The starting design is a 113-residue nanobody (VHH) paired with an alpha/beta superfamily hydrolase from Amycolatopsis methanolica, and modelling gives it no well-defined position on that target. All the complexes here are models, and the binding outcomes drawn from them are predictions rather than measurements.

Target sequence: MRLTLDGTPIDYQERGDGPPLLLLPGGAGHADIFDGLAAHLADHYRVAAMSSRLVSARQNGDQHPRVYAEDALGLIDALFDEPPAVFGFSAGAITTLDLLARHPERVRLAVVHEPPVAWTKRRG

Starting nanobody: QVQLQESGGGLVQAGGSLRLSCAASGNIPSDEIMGWYRQAPGKEREFVAAIVTERVTAYADSVKGRFTISRDNAKNTVYLQMNSLKPEDTAVYYCASFYDGYWGQGTQVTVSS

Here is the predicted structure of the unmutated complex.
């Protein structure tokens, strides 16, 4: 499934019914890494798994986490009538923390796993 | 350029407490994500805690309920209160800024049995 946010395509997968849950991927940016988890959670949640713009729009190089957080916010606004729970892994954890800091009213609760420091991927 | 300097490490008995500080040499944006990592000998560096605002924090499962991260933006300082310390908490603790990618030099924490 695909949304266009400010001219940028954002791919996502959606399944299940119930309270909204958003899954944010790691650095590779593919939502399909969540296929097993989303299938399990879909018994109790309306699950959306977002692919990053690096995948969906074929953009080169890393973006500031704020860019990915704005993409996530656009997807939340398009898909959900209420703030979702957000589950962020690796780079998705950084995105989740940025989203919470700038738009806390848009997230019901958050779980973050293994947020990396961006500095470790380049000489500072 | 921001430089991060950790302090407050040392030797402590199991069950004891330590408070780590991370002072920044310049202004850190209020929306910067700050945090702590640790590295034990022979192990990979691992996440400990992160903070954006006083109410937006995250913790590794191994430290939840024992460690508390806080920040004082007026002082450009981040703290890690470590309670109920265990020998497995022995490591060098590093302060980091997540967006800008700055790391401190580290402070040693040693928890004896």
């Amino acid at each position: 499934m695909r949304l266009t946010l400010d001219g940028t395509p954002i791919d996502y997968q959606e399944r299940g019914d119930g309270p909204p849950l958003l899954l944010l991927p790691g650095g590779a940016g593919h939502a399909d890494i969540f296929d097993g988890l989303a299938a399990h959670l879909a018994d109790h949640y309306r699950v959306a798994a977002m692919s990053s713009r690096l995948v969906s729009a074929r953009q080169n190089g890393d973006q500031h986490p704020r860019v990915y957080a704005e993409d996530a916010l656009g997807l939340i606004d398009a898909l959900f009538d209420e703030p979702p729970a957000v589950f962020g892994f690796s780079a998705g954890a950084i995105t989740t923390l940025d989203l919470l800091a700038r738009h806390p009213e848009r997230v019901r609760l958050a779980v973050v796993h293994e947020p990396p420091v961006a500095w470790t991927k380049r000489r500072g | 350029q921001v430089q991060l300097q950790e302090s407050g490490g040392g030797l402590v008995q199991a069950g004891g407490s330590l408070r780590l500080s991370c002072a920044a040499s310049g202004n850190i944006p209020s929306d910067e994500i700050m945090g702590w990592y640790r590295q034990a000998p022979g192990k990979e560096r691992e996440f400990v805690a992160a903070i954006v605002t006083e109410r937006v924090t995250a913790y590794a499962d191994s430290v939840k309920g024992r460690f508390t991260i806080s920040r004082d933006n007026a002082k450009n300082t981040v703290y890690l209160q470590m309670n109920s310390l265990k020998p497995e908490d022995t490591a060098v603790y590093y302060c980091a800024s997540f967006y800008d990618g700055y790391w401190g030099q580290g402070t040693q924490v040693t928890v004896s049995s």

Residues are numbered sequentially along each chain, not by an antibody scheme. Every mutation is in the nanobody and is made on the current lead, the best design up to that point.

The first design carries V56->A in CDR2. With the starting pose unsettled, the valine has no contacts that can be assigned. The design ranks higher and becomes the current lead. The nanobody now takes a defined position, with A56 resting against the target's helical residues L100 and A101. A lone methyl group probably lets the loop lie close to this helix, where a branched side chain needs more room.

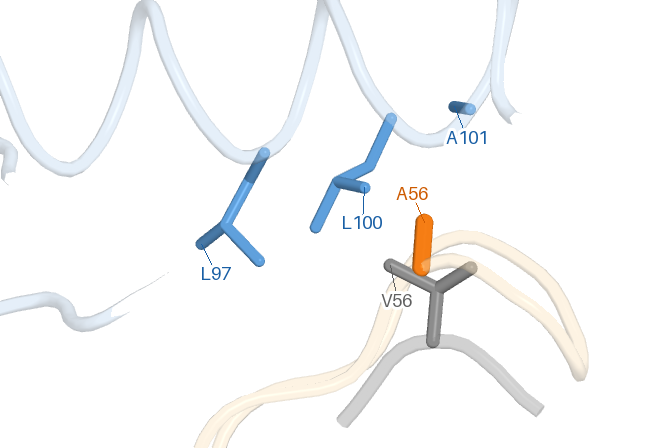
V56->A beside target residues L97, L100 and A101, with the old side chain in gray, the new one in orange and the target's residues in blue. Throughout, dashed lines are the polar contacts of just the one model drawn; the description keeps to bonds found in a majority of the models.

In CDR3, Y99->F removes the hydroxyl from a tyrosine that lies against the target's P65 and I94. The mutation is predicted to be strongly deleterious and is not kept. The nanobody no longer settles into a reliable pose. Since the ring is retained and the tyrosine has no clear hydrogen bond in this lead, the contacts do not explain so large an effect.

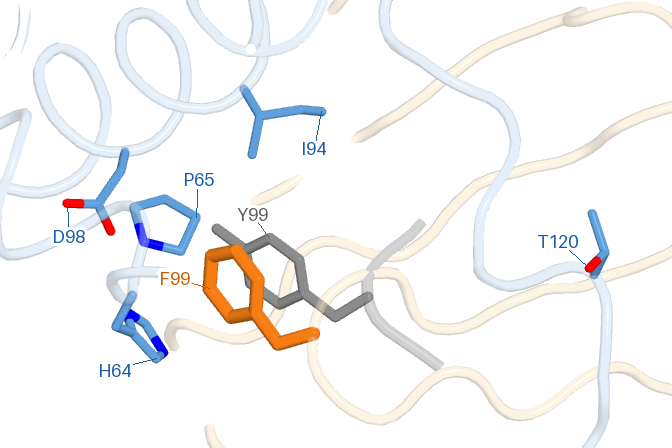
Y99->F with target residues H64, P65, I94, D98 and T120.

Y99->A cuts the same tyrosine back to a methyl group, removing the ring that meets target P65 and I94. This design ranks much lower, and the tyrosine stays. Again no dependable pose emerges. Alanine may simply be too short to make useful contact with the proline.

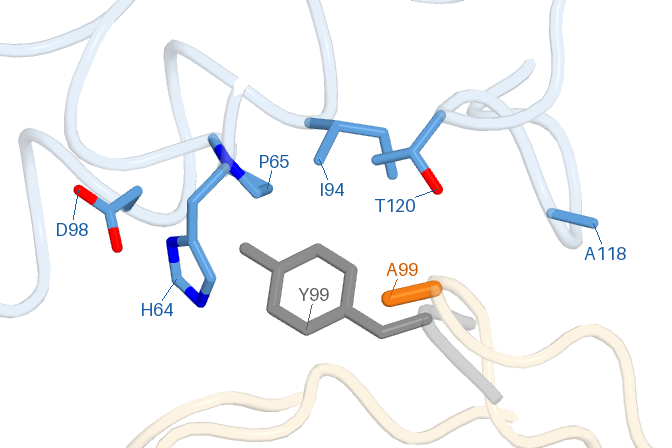
Y99->A with target residues H64, P65, I94, D98, A118 and T120.

G101->L adds a side chain to a CDR3 glycine that only grazes the target's V117 and A118. It is predicted to be harmful, so the glycine is retained. The variant's placement is uncertain. Leucine could crowd the target loop, or CDR3 could need a backbone shape that glycine adopts more easily.

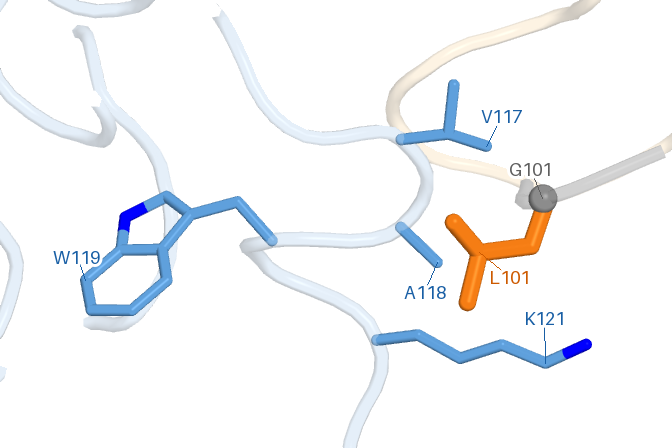
G101->L, laid onto the earlier design's pose, with target residues V117, A118, W119 and K121.

F98->L changes a CDR3 phenylalanine that sits against target I94, P115 and V117 and makes a backbone-to-backbone hydrogen bond with A118. The modelled interface improves, and the mutation joins V56->A in the current lead. Leucine keeps I94, V117 and the hydrogen bond, while its contact with P115 drops out, as does that of nanobody T53 with target A101. Fit seems to count for more than contact area: a smaller, flexible hydrophobe may nestle between the helix and the loop more easily than a rigid ring.

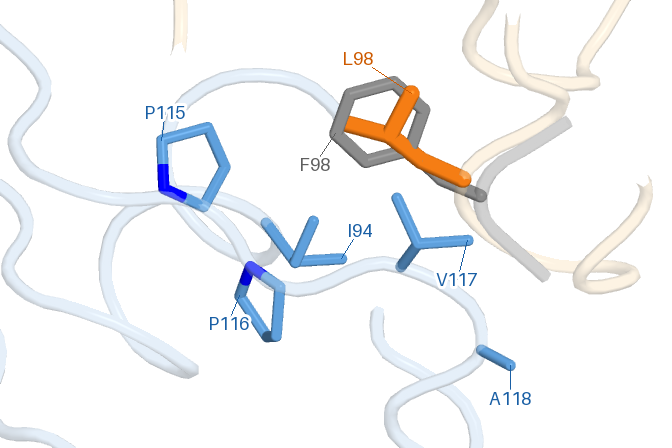
F98->L with target residues I94, P115, P116, V117 and A118.

With leucine next door, the nanobody's Y99 now leans on target H64 and P65, and Y99->N swaps it for a small amide. The mutation is predicted to be neutral, and the lead is unchanged. Asparagine merely brushes the target's P65, I94, A118 and K121, and nanobody L98 loses its contact with V117. That so light a touch can match the tyrosine suggests the ring contributes little net benefit in this background.

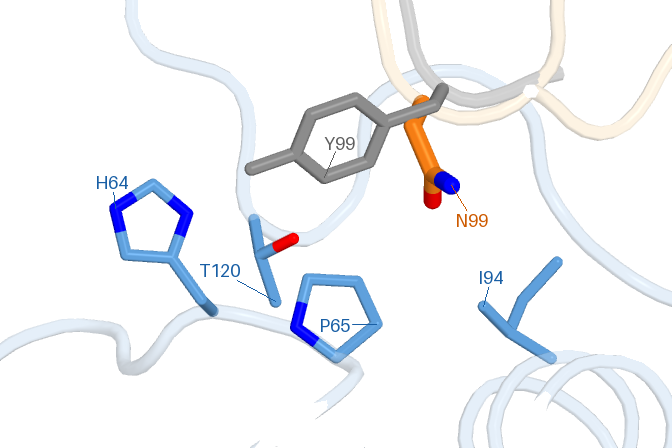
Y99->N with target residues H64, P65, I94 and T120.

A50->G removes the methyl group from a CDR2 alanine at the fringe of target L97. The design ranks lower and is set aside. Glycine makes no consistent contact with the target. Even a marginal methyl may help fill the space beside the leucine, and glycine could also loosen the start of CDR2.

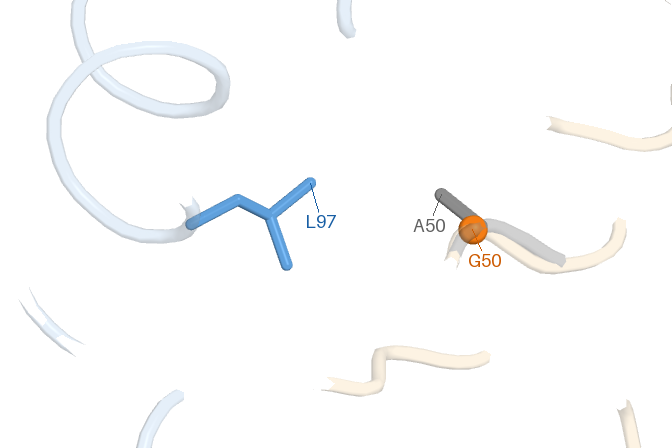
A50->G with target residue L97.

In CDR1, D31->T replaces an aspartate that forms salt bridges with the target's R66 and R102. The change is expected to reduce affinity, so the aspartate remains. Threonine makes only glancing contact with R66, and both salt bridges are gone. The likely cause is the lost negative charge, which a neutral hydroxyl cannot replace opposite arginines.

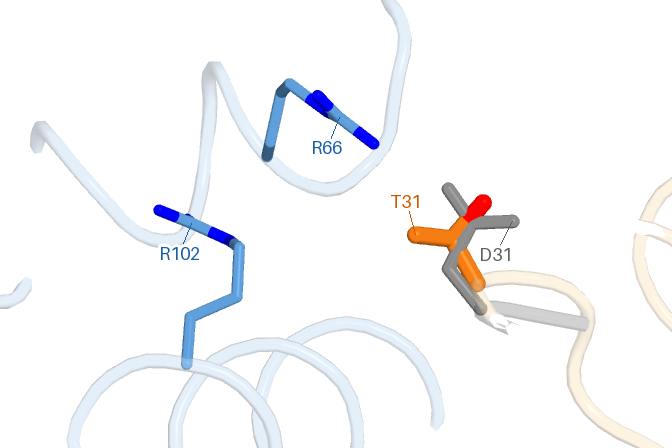
D31->T with target residues R66 and R102.

Y99->V puts a short, branched hydrophobe in place of the tyrosine lying on target H64 and P65. This is predicted to be beneficial, and the design takes over as the current lead. Valine gives up H64 but holds on to P65. It plausibly offers enough nonpolar surface for the proline ring without the bulk of an aromatic group.

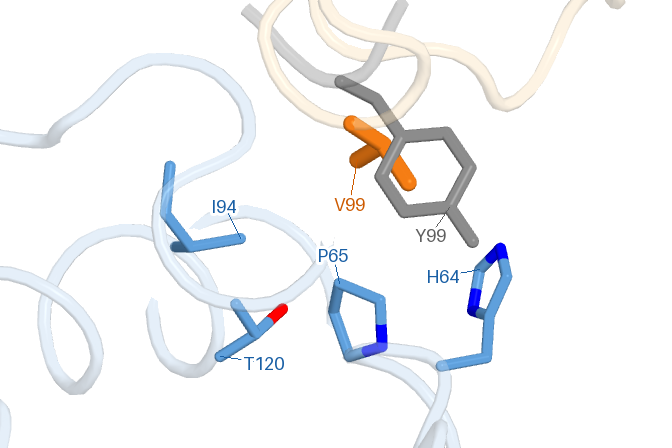
Y99->V with target residues H64, P65, I94 and T120.

T57->I alters a CDR2 threonine that just reaches target L97. The design ranks higher, and the isoleucine is carried forward along with A56, L98 and V99. It touches L97 as lightly as threonine does, and nanobody A96 no longer packs against target V117. The contacts do not account for the gain, though a more hydrophobic residue may suit the neighbourhood of the leucine or steady CDR2.

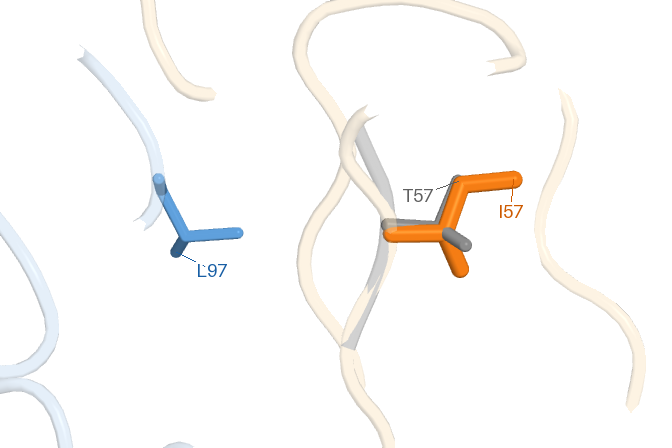
T57->I with target residue L97.

A56->V restores the original valine where the lead's alanine meets target L100 and A101. The modelled interface deteriorates sharply, and alanine is kept. Valine adds a contact with target L97, and nanobody L98 regains V117, but three other CDR2 residues lose their partners: T53 leaves target A101, R55 leaves P104 and A58 leaves V112. The extra bulk appears to prop the loop away from the surface, so that one residue touches more while its neighbours touch less.

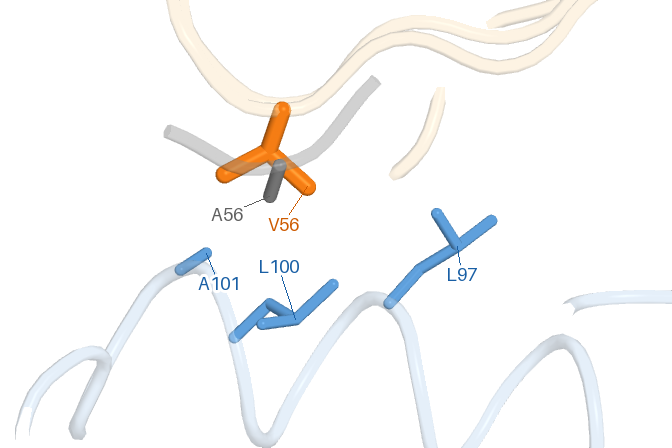
A56->V with target residues L97, L100 and A101.

V99->Y brings tyrosine back in place of the valine resting on target P65. The reversion is predicted to be harmful and is dropped. Tyrosine contacts the target's P65 and I94 and forms a hydrogen bond to its D98, and nanobody L98 picks up V117. In CDR2, however, V52 comes off target L97 and T53 comes off A101. Accommodating the ring probably shifts the nanobody, at a cost the new hydrogen bond does not repay.

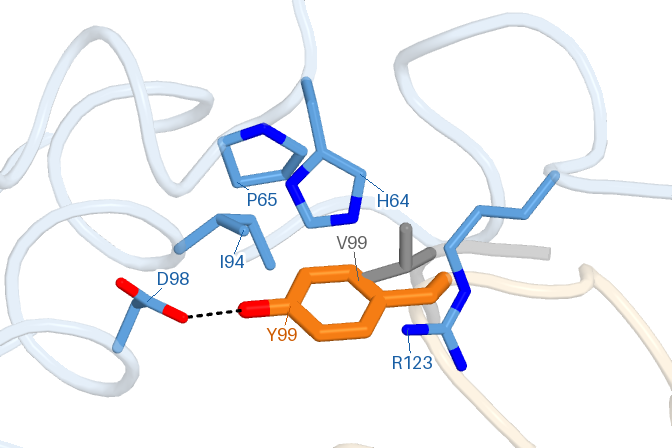
V99->Y with target residues H64, P65, I94, D98 and R123.

A58->I enlarges a CDR2 alanine that lies against V112, on a strand of the target. The design ranks far below the current lead, which stands. No clear binding position is found. The alanine presumably already fills the gap, leaving isoleucine nowhere to go even though its chemistry suits a valine partner.

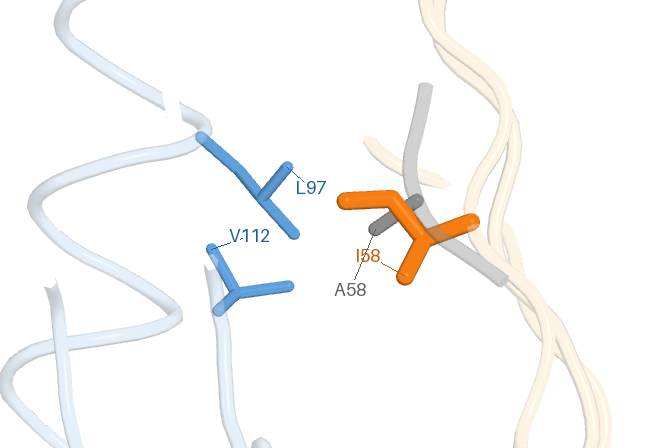
A58->I with target residues L97 and V112.

At the base of CDR3, A96->E introduces a charge where alanine lightly contacts target V117. This is expected to reduce affinity greatly, and it is not adopted. The model cannot place the variant with confidence. A likely problem is that a longer, charged side chain is forced into a nonpolar spot, where shedding water is costly.

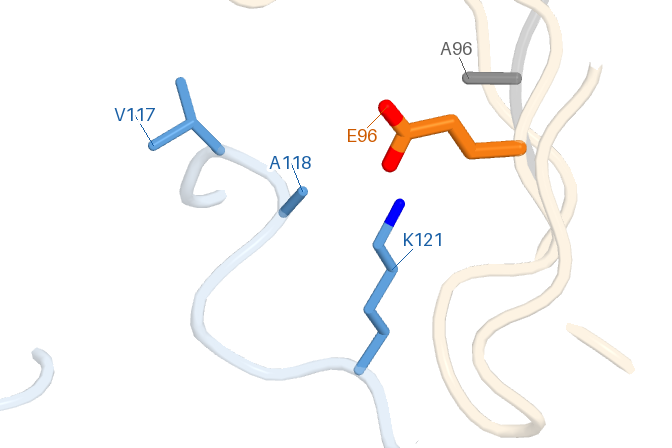
A96->E with target residues V117, A118 and K121.

D100->F exchanges a CDR3 aspartate, in marginal contact with target K121, for an aromatic ring. The mutation is predicted to be very harmful, so the lead keeps its aspartate. The pose becomes indeterminate. The slight original contact explains little, but the acid may provide a favorable charge near the lysine or help shape the CDR3 turn.

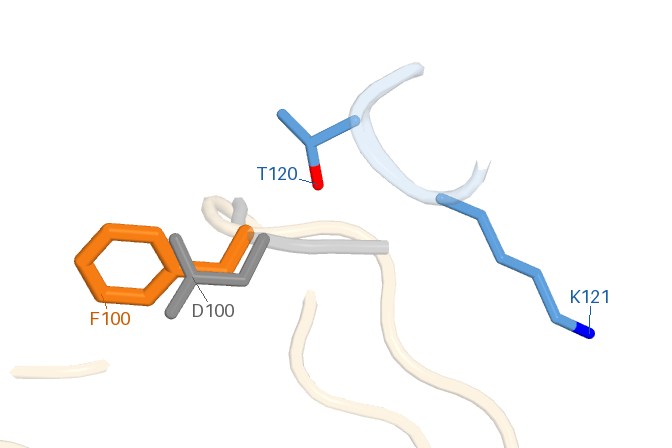
D100->F with target residues T120 and K121.

V99->Q tries a longer, polar side chain in place of the valine on target P65. The design ranks lower, and valine stays. Glutamine still packs against P65, and nanobody A96 gains contact with target V117, so lost contacts are not the explanation. A flexible amide may be a poorer partner for the proline than a compact hydrocarbon.

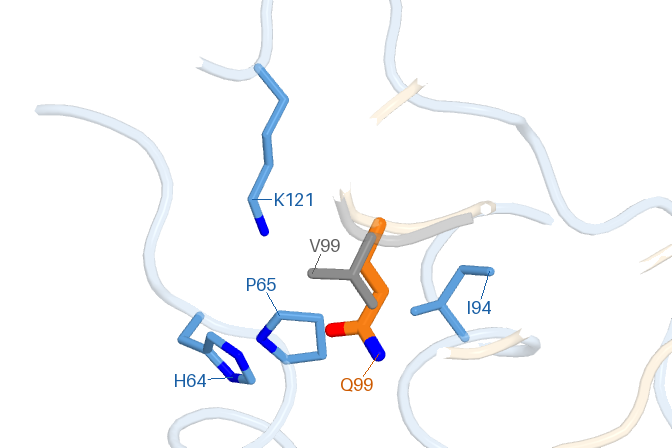
V99->Q with target residues H64, P65, I94 and K121.

In CDR2, V52->L lengthens by one carbon a residue seated on target L97 and A101. The modelled interface deteriorates markedly, and the mutation is discarded. Leucine keeps A101 but trades L97 for the target's D98, while nanobody A56 gains L97 and nanobody L98 gains V117. The longer side chain seems to overshoot its hydrophobic seat and end up against an acid, and the added contacts do not compensate.

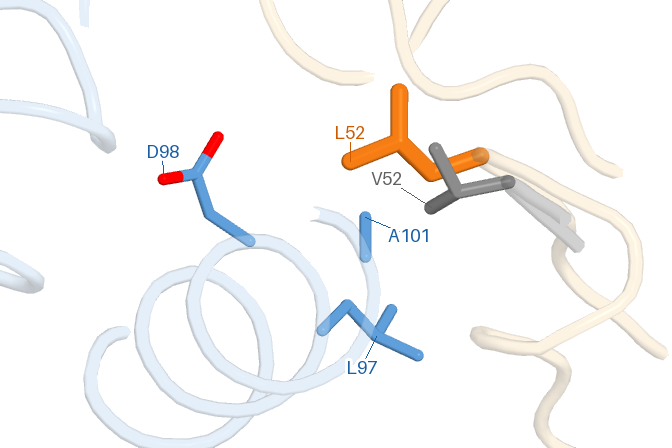
V52->L with target residues L97, D98 and A101.

L98->Y places an aromatic ring where the lead's leucine contacts target I94 and P115 and hydrogen-bonds through its backbone to A118. It is predicted to be highly deleterious, and leucine is retained. The variant has no stable placement. As with phenylalanine, the ring is probably a poorer fit than leucine, and tyrosine also brings a hydroxyl into largely nonpolar surroundings.

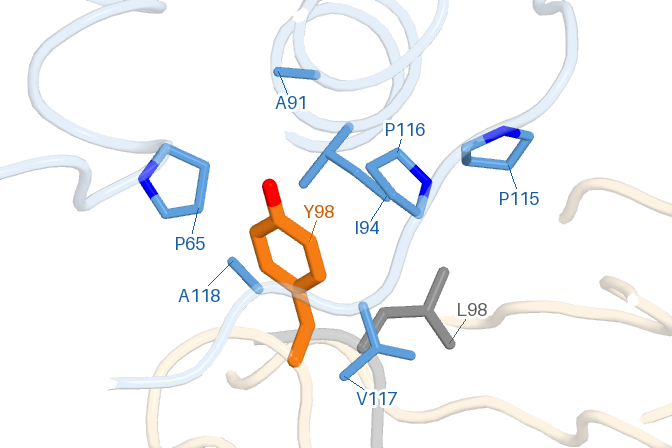
L98->Y with target residues P65, A91, I94, P115, P116, V117 and A118.

V99->T keeps the shape of the valine on target P65 but turns one methyl into a hydroxyl. The mutation is expected to reduce affinity and is left out. Threonine still meets P65, and nanobody A96 and L98 both gain contact with target V117. With size nearly constant, the comparison suggests that valine's nonpolar character is part of its advantage.

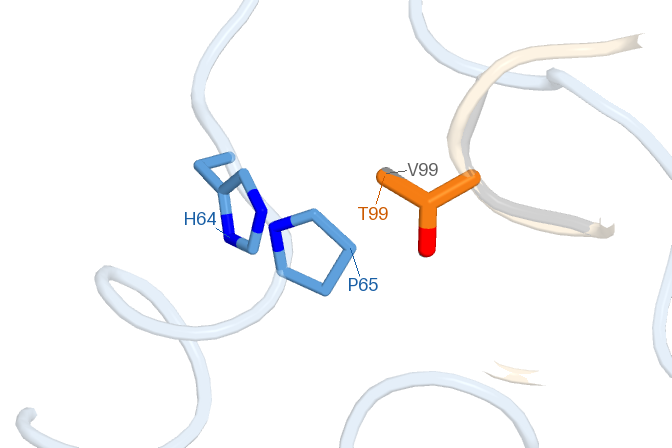
V99->T with target residues H64 and P65.

The best design overall combines V56->A, T57->I, F98->L and Y99->V. It ranks far higher than the starting nanobody, and its interface is predicted with confidence.

Final nanobody: QVQLQESGGGLVQAGGSLRLSCAASGNIPSDEIMGWYRQAPGKEREFVAAIVTERAIAYADSVKGRFTISRDNAKNTVYLQMNSLKPEDTAVYYCASLVDGYWGQGTQVTVSS

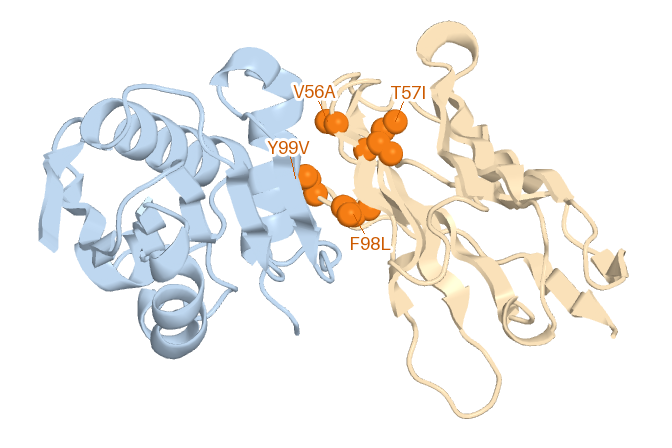
The whole final complex, with the target in pale blue, the nanobody in pale orange and the side chains that differ from the start as orange spheres.

The predictions favor a binder that fits closely against a mostly hydrophobic surface, made of the target's helical face from I94 to P104 and the adjoining stretch from V112 to A118. On the helical face, nanobody I33 covers I94 and L97, V52 covers L97 and A101, T53 meets A101, R55 lies on P104 and A56 sits against L100 and A101, while A58 meets V112 on the strand. CDR2 does best with compact side chains here: valine at 52 and alanine at 50, 56 and 58. Isoleucine is preferred to threonine at 57, although it makes little direct contact.

On the target's loop, the nanobody framework contributes F47 against P115, W103 against V117, and Y37, which contacts V117 and hydrogen-bonds to the P115 backbone. These three were never varied, so their importance is inferred from the model alone. In CDR3 the predictions favor aliphatic side chains of moderate size: leucine at 98, between target I94 and P115 with its backbone bonded to A118, and valine at 99 against P65. An acid at nanobody position 31 is favored for pairing with target R66.

The changes to avoid in the binder are extra bulk at 52, 56, 58 or 101, glycine at 50, aromatic rings at 98, 99 or 100, alanine or a polar residue in place of V99, glutamate at 96 and loss of the charge at 31. Several designs gain contacts and still rank lower, so the predictions favor side chains that let CDR2 and CDR3 settle onto the target together over those that simply reach further.